# Fitting a helical minibinder to a VCBS repeat-containing protein

This site on a VCBS repeat-containing protein from Pseudomonadota posed an awkward chemical problem. Its strands and loops were rich in glycine, alanine and serine, leaving a binder few large side chains to grip and much polar backbone to accommodate.

Target sequence: MFKRVAMALSLGVLAACSPPTAGSDGASAGPAEAAAQTPGGAPAGAEAAIMSWARSQFGETNVFEPVDIFYGDFTGDGAPDALAWVLYSGGGNSALLDVALFRNQGGRMTYYRSAADVYGGEPRDVVFANGRITLTSTMPRPGDARCCPTGSENWTIETD

Starting binder, 64 residues: IVERMVDFIRENASEKIFGKVAYQAQNFSVEELEEVVEMLEKDADNPDIAKIIEIVKEEIARQQ

This is the structural model for those sequences.
């Protein structure tokens, strides 16, 4: 009796193989959001804990999504911590920014503090080191249209 | 939103936030910025808040 039917025949799909295809990069749904996220994903439950904090802090419907979240170890304990770039409103078109730091304590993300002086758009080049985080944000330059800032600023956050 | 801006300023008043206040104020209407100034005038004895009031007034002037 030949019962190998199902065996490998679904194989054909598999192979979608990790082709290192640059092409699929550009086709990924939500590339902007993906570009803001750490490859390999967040520590388990981290995103949910951070979003729960943000919604409780600023109101369930006031937090602009997706929230840019970056993971890395700034405490030096070997566990990934987080920085969240939280835009929120209080109604209308106006928005405020909270740059919030979270510690990974026993597998749980706990709000630590905000970096009150950090601002701008499009946070990038985020580097975690023991006791500090560095990043770049987009800034308006003199003469820029409001929609279209052309400058940048480098930030150092002392996390102690 | 005006109340949130005022609360942020009251809690963090120092020269470190001057740039952030100027940046965020650009997203507010003149009416909203005037309310921010009005609420902060009660705290103008604090020299950092007095400077922040000047920054917000500068943005009001720029938008008109």
């Amino acid at each position: 009796m030949f019962k190998r039917v199902a065996m490998a025949l679904s194989l054909g799909v598999l192979a979608a193989c990790s082709p290192p295809t640059a092409g699929s990069d550009g086709a990924s749904a939500g590339p902007a959001e993906a570009a803001a996220q750490t490859p390999g994903g967040a520590p388990a439950g981290a995103e949910a804990a951070i979003m729960s904090w943000a919604r409780s802090q600023f109101g369930e419907t006031n937090v602009f999504e997706p929230v840019d979240i970056f993971y890395g170890d700034f405490t030096g304990d070997g566990a990934p911590d987080a920085l969240a770039w939280v835009l929120y409103s209080g109604g209308g078109n106006s928005a405020l920014l909270d740059v919030a730091l979270f510690r990974n304590q026993g597998g749980r993300m706990t709000y630590y503090r905000s970096a009150a002086d950090v601002y701008g758009g499009e946070p990038r080049d985020v580097v975690f080191a023991n006791g500090r985080i560095t990043l770049t944000s987009t800034m308006p330059r003199p003469g820029d249209a409001r929609c279209c800032p052309t400058g940048s600023e480098n930030w150092t956050i002392e996390t102690d | 939103i005006v109340e949130r801006m005022v609360d942020f300023i009251r809690e963090n008043a120092s020269e470190k936030i001057f740039g952030k206040v100027a940046y965020q104020a650009q997203n507010f209407s003149v009416e909203e910025l005037e309310e921010v100034v009005e609420m902060l005038e009660k705290d103008a004895d604090n020299p950092d808040i007095a400077k922040i009031i000047e920054i917000v007034k500068e943005e009001i002037a720029r938008q008109q």

A script chose the replacements, and each candidate was built from the current lead and compared with it. All structures and effects on binding came from calculation rather than experiment.

## 1. Q24M

In the binder's second helix, Q24 lay against target L96 and hydrogen-bonded to the backbone of L97. Q24M was predicted to improve binding and became the current lead. Methionine kept the L96 contact without the hydrogen bond, probably offering leucine a better nonpolar partner. Elsewhere, binder R4 gained a bond to the target's S89 backbone, while binder I1 lost its packing on S89, S94 and L96.

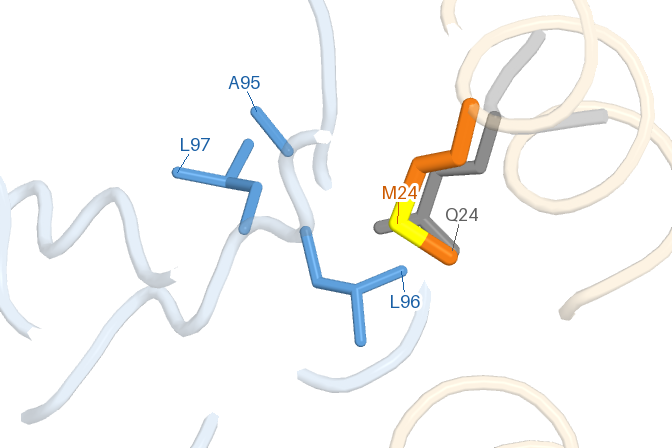
Q24M beside target A95, L96 and L97, with the old side chain gray, the new one orange and target residues blue. These views use one predicted model apiece and draw its polar contacts as dashes; a bond that most other predictions lack is treated as absent in the text.

## 2. R62A

Binder R62, in the fourth helix, had no consistent target contact. With R62A, predicted binding was essentially unchanged, and the lead stood. Alanine found no partner either, suggesting a position that contributed little, although binder F8 picked up contact with target A116.

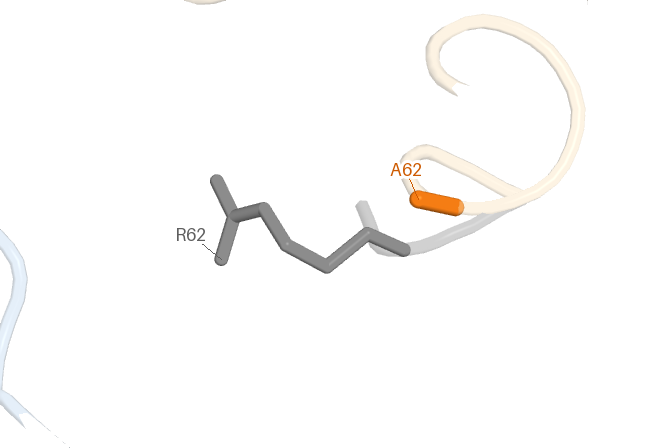
R62A, with no target residue near enough to draw.

## 3. M5F

M5, in the binder's first helix, rested on target L96. M5F was predicted to improve binding and was carried forward. Phenylalanine met the same leucine, perhaps covering it better with a broad, rigid ring.

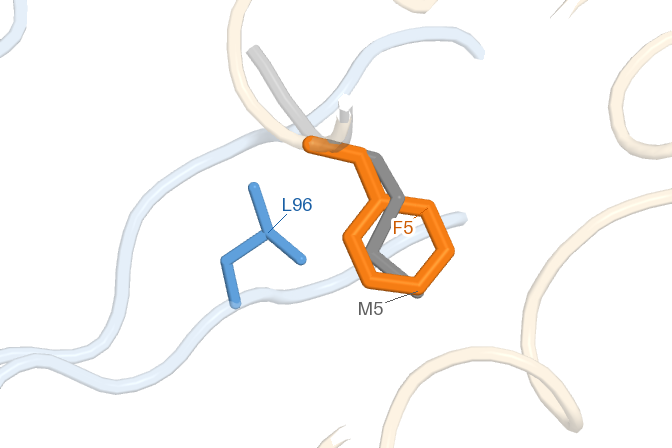
M5F beside target L96.

## 4. F5D

F5D put a carboxylate in place of the binder ring lying on target L96. This candidate was predicted to impair binding severely and was dropped. The binder adopted a different pose, with aspartate touching target G92 and bonding to the N93 backbone. A short, charged side chain was presumably a poor partner for leucine.

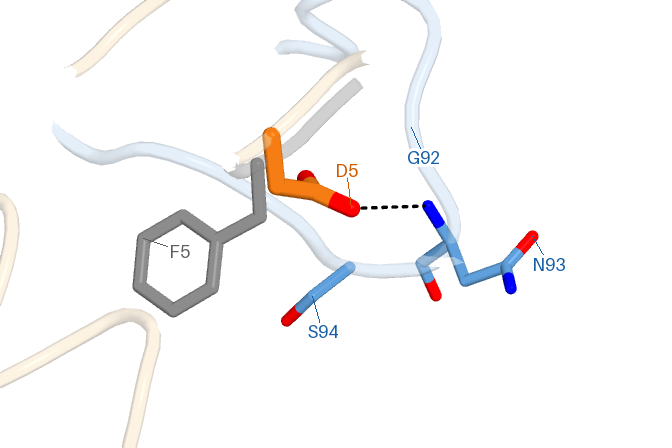
F5D near target G92, N93 and S94, with the old binder superimposed on the new pose.

## 5. K20L

From the second helix, binder K20 hydrogen-bonded to the backbone of target L97, A116 and V118, and lay against those residues, D117 and Y119. K20L was predicted to impair binding greatly, so lysine stayed. The candidate could not be placed reliably on the target, plausibly because leucine lacked the ammonium group that donated those bonds.

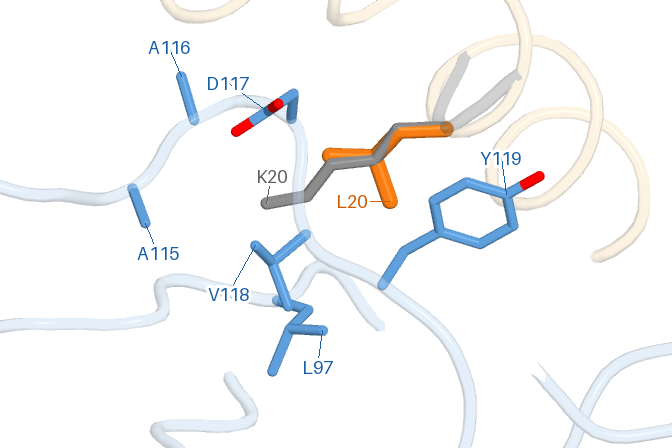
K20L overlaid on the earlier pose, near target L97 and A115 through Y119.

## 6. K20Y

K20Y exchanged the same backbone-bonded lysine for an aromatic residue. It was predicted to impair binding sharply and was set aside. In a shifted pose, tyrosine lay against target Y119, G120, M139 and P140, and binder N12 and I17 left target A116. The new packing apparently could not make up for lysine's hydrogen bonds.

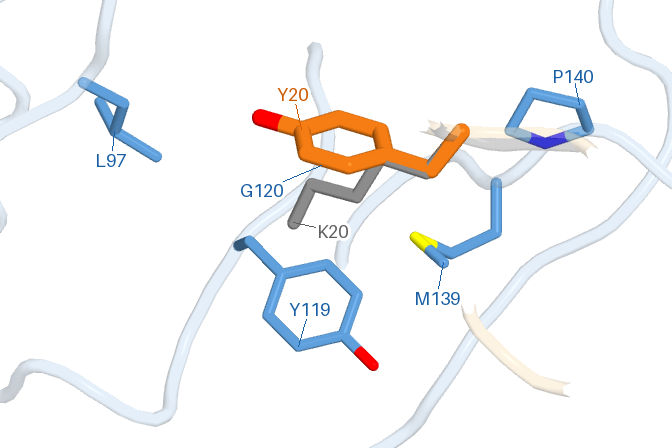
K20Y near target L97, Y119, G120, M139 and P140, with the old binder superimposed on the new pose.

## 7. K20M

K20M placed an unbranched, uncharged chain where binder K20 reached the backbone of target L97, A116 and V118. Predicted binding was badly impaired, and the lead held. No dependable placement emerged. Together with leucine and tyrosine, this suggested that the site needed lysine's charged tip as well as its reach.

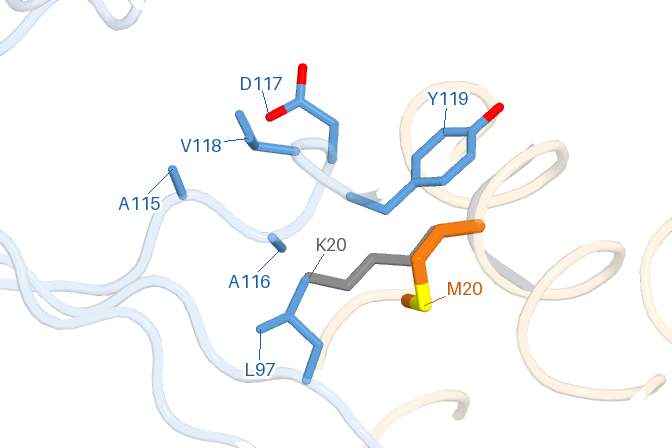
K20M overlaid on the earlier pose, near target L97 and A115 through Y119.

## 8. N27E

Binder N27, at the end of the second helix, touched target S94. N27E left predicted binding about the same and was not adopted. Glutamate kept that contact, which seemed indifferent to the added charge.

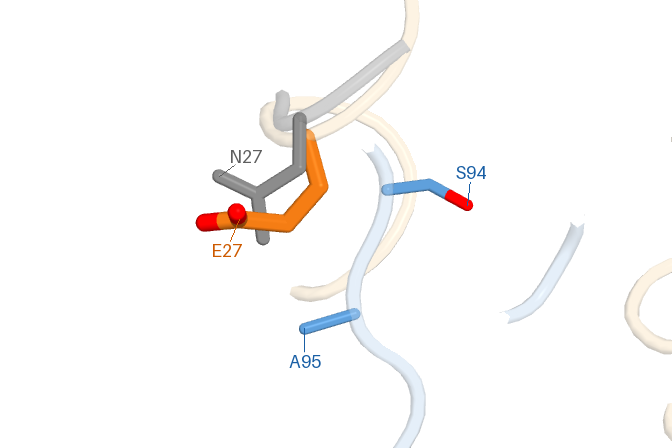
N27E beside target S94 and A95.

## 9. Q26N

Q26, also in the binder's second helix, only grazed target R146. Shortening it through Q26N had little predicted effect, so glutamine remained. A backbone hydrogen bond to R146 appeared, but brought no evident benefit.

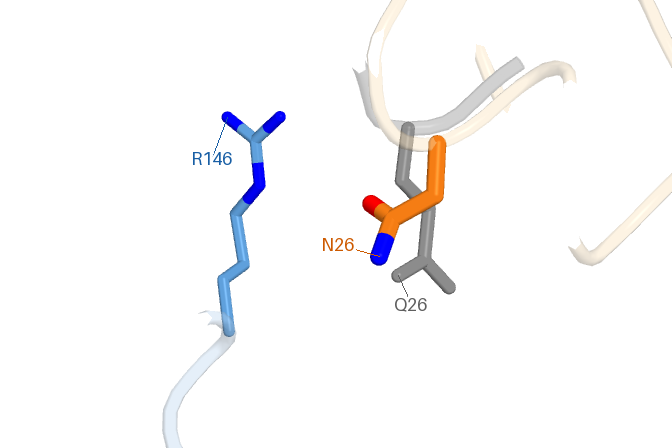
Q26N beside target R146.

## 10. V2T

In the binder's opening loop, V2 brushed target G90. V2T was predicted to be neutral for binding, leaving the lead in place. Threonine made the same glancing contact, probably too slight for its hydroxyl to matter.

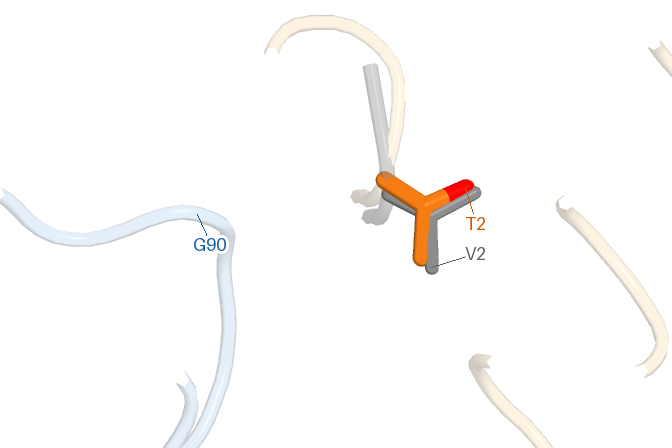
V2T beside target G90.

## 11. M24V

Binder M24 lay across target L96 and L97 in the current lead. M24V was predicted to impair binding heavily and was discarded. Valine held L96 but not L97, and binder K20 lost its packing against target A116. Being nonpolar was apparently insufficient without the reach that methionine and glutamine shared.

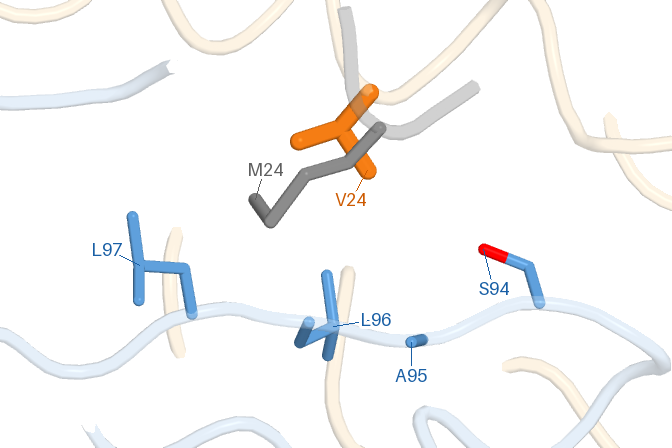
M24V beside target S94, A95, L96 and L97.

## 12. R4I

R4, in the binder's first helix, leaned on target Y88 and hydrogen-bonded to the S89 backbone. R4I was predicted to impair binding, and arginine was retained. Isoleucine touched Y88 and L96, but the extra nonpolar contact seemingly did not repay the lost hydrogen bond.

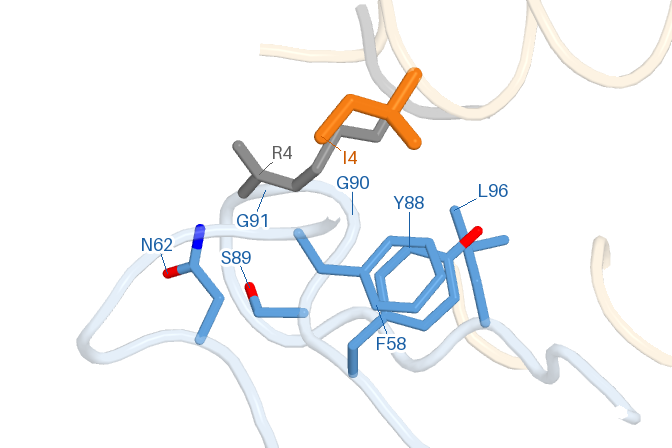
R4I among target F58, N62, Y88 through G91, and L96.

## 13. I1M

The binder's first residue, I1, skimmed target G90 and G91. I1M was predicted to improve binding, and this candidate became the current lead. Methionine lightly touched those glycines and G92. Its flexibility may have suited the glycine stretch, but such faint contacts did not really explain the gain.

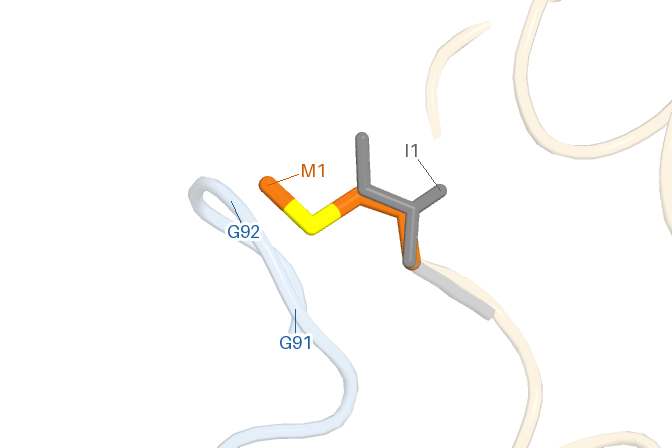
I1M beside target G91 and G92.

## 14. Y23I

In the second helix, binder Y23 covered target Y119, G120 and P140 and hydrogen-bonded to the G121 backbone. Y23I was predicted to impair binding greatly and went no further. Isoleucine retained only Y119 and P140, while binder K20 and M24 both lost packing against target L97. Tyrosine's ring and hydroxyl probably helped seat the whole helix.

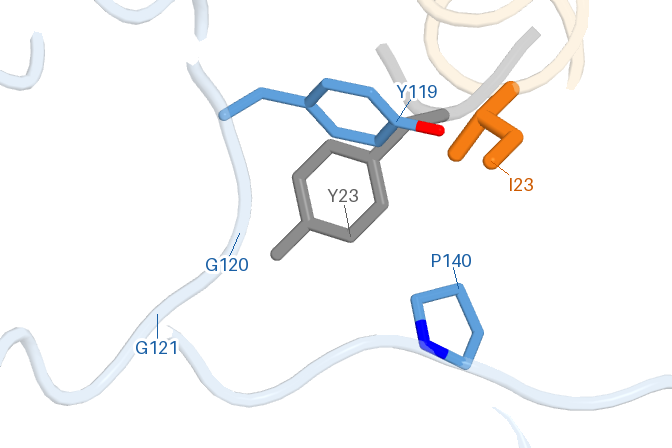
Y23I beside target Y119, G120, G121 and P140.

## 15. F5D

F5D was tried on the lead now carrying M1, where binder F5 still rested on target L96. Predicted binding was again severely impaired, and phenylalanine stayed. The pose shifted, with aspartate meeting target G92 and N93 and bonding to the latter's backbone, while binder R4 lost target Y88 and S89. This reinforced the inference that position 5 needed a nonpolar side chain.

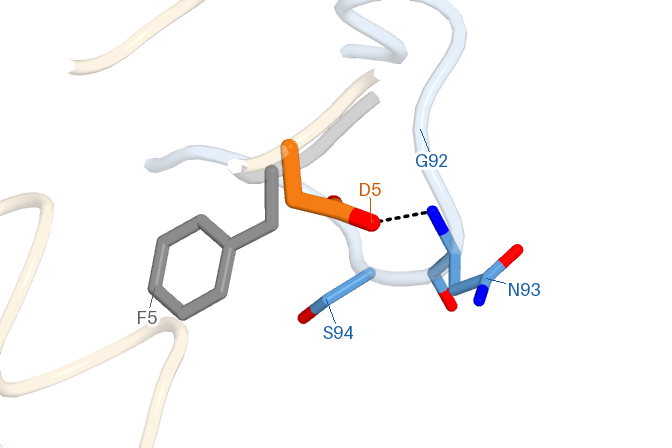
F5D near target G92, N93 and S94, with the old binder superimposed on the new pose.

## 16. I17L

Binder I17, in the second helix, sat against target A116. I17L was predicted to impair binding by a wide margin and was not kept. Leucine scarcely reached A116, and binder M24 lost contact with target L97. Since the side chains were isomers, the position of the branch probably governed the fit.

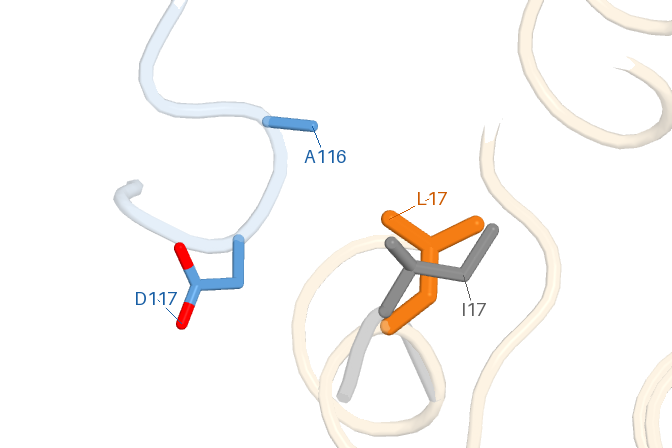
I17L beside target A116 and D117.

## 17. R4Y

R4Y replaced the binder arginine that engaged target Y88 and the S89 backbone. Predicted binding hardly moved, and the lead was unchanged. Tyrosine lay against target Y88 and F58 and hydrogen-bonded to the F58 backbone. Unlike isoleucine, it combined packing with a backbone bond, which may explain why it matched arginine.

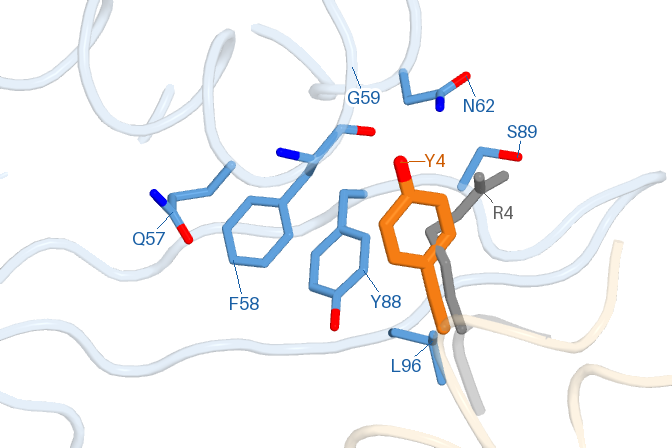
R4Y among target Q57, F58, G59, N62, Y88, S89 and L96.

## The final design and what the predictions favored

The best design combined I1M/M5F/Q24M. It was predicted to bind far better than the starting binder, with a confidently modelled interface.

Final sequence: MVERFVDFIRENASEKIFGKVAYMAQNFSVEELEEVVEMLEKDADNPDIAKIIEIVKEEIARQQ

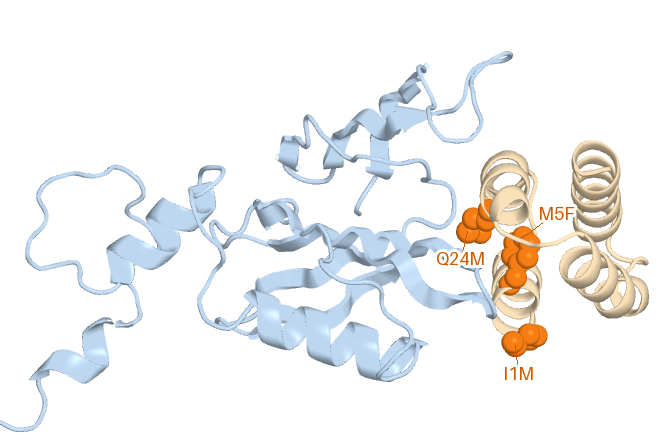
The final complex, with the target pale blue, the binder pale orange and the I1M/M5F/Q24M side chains as orange spheres.

The predictions favored a binder that hydrogen-bonded to the target's backbone while covering its small nonpolar patches. The second helix carried much of this interface, with lysine at 20 for the backbone of target L97, A116 and V118, tyrosine at 23 for Y119 through G121 and P140, and isoleucine at 17 for A116. Around target L96, the preferred binder side chains were large and nonpolar, with phenylalanine at 5 and methionine at 24.

Binder position 4 did best with arginine or tyrosine, each able to pack and hydrogen-bond, and methionine was favored at 1 for unclear reasons. Positions 2, 26, 27 and 62 tolerated the single replacement tried at each. The predictions argued against removing the charged tip at 20, placing a carboxylate at 5, shortening 23 or 24, or moving the branch at 17.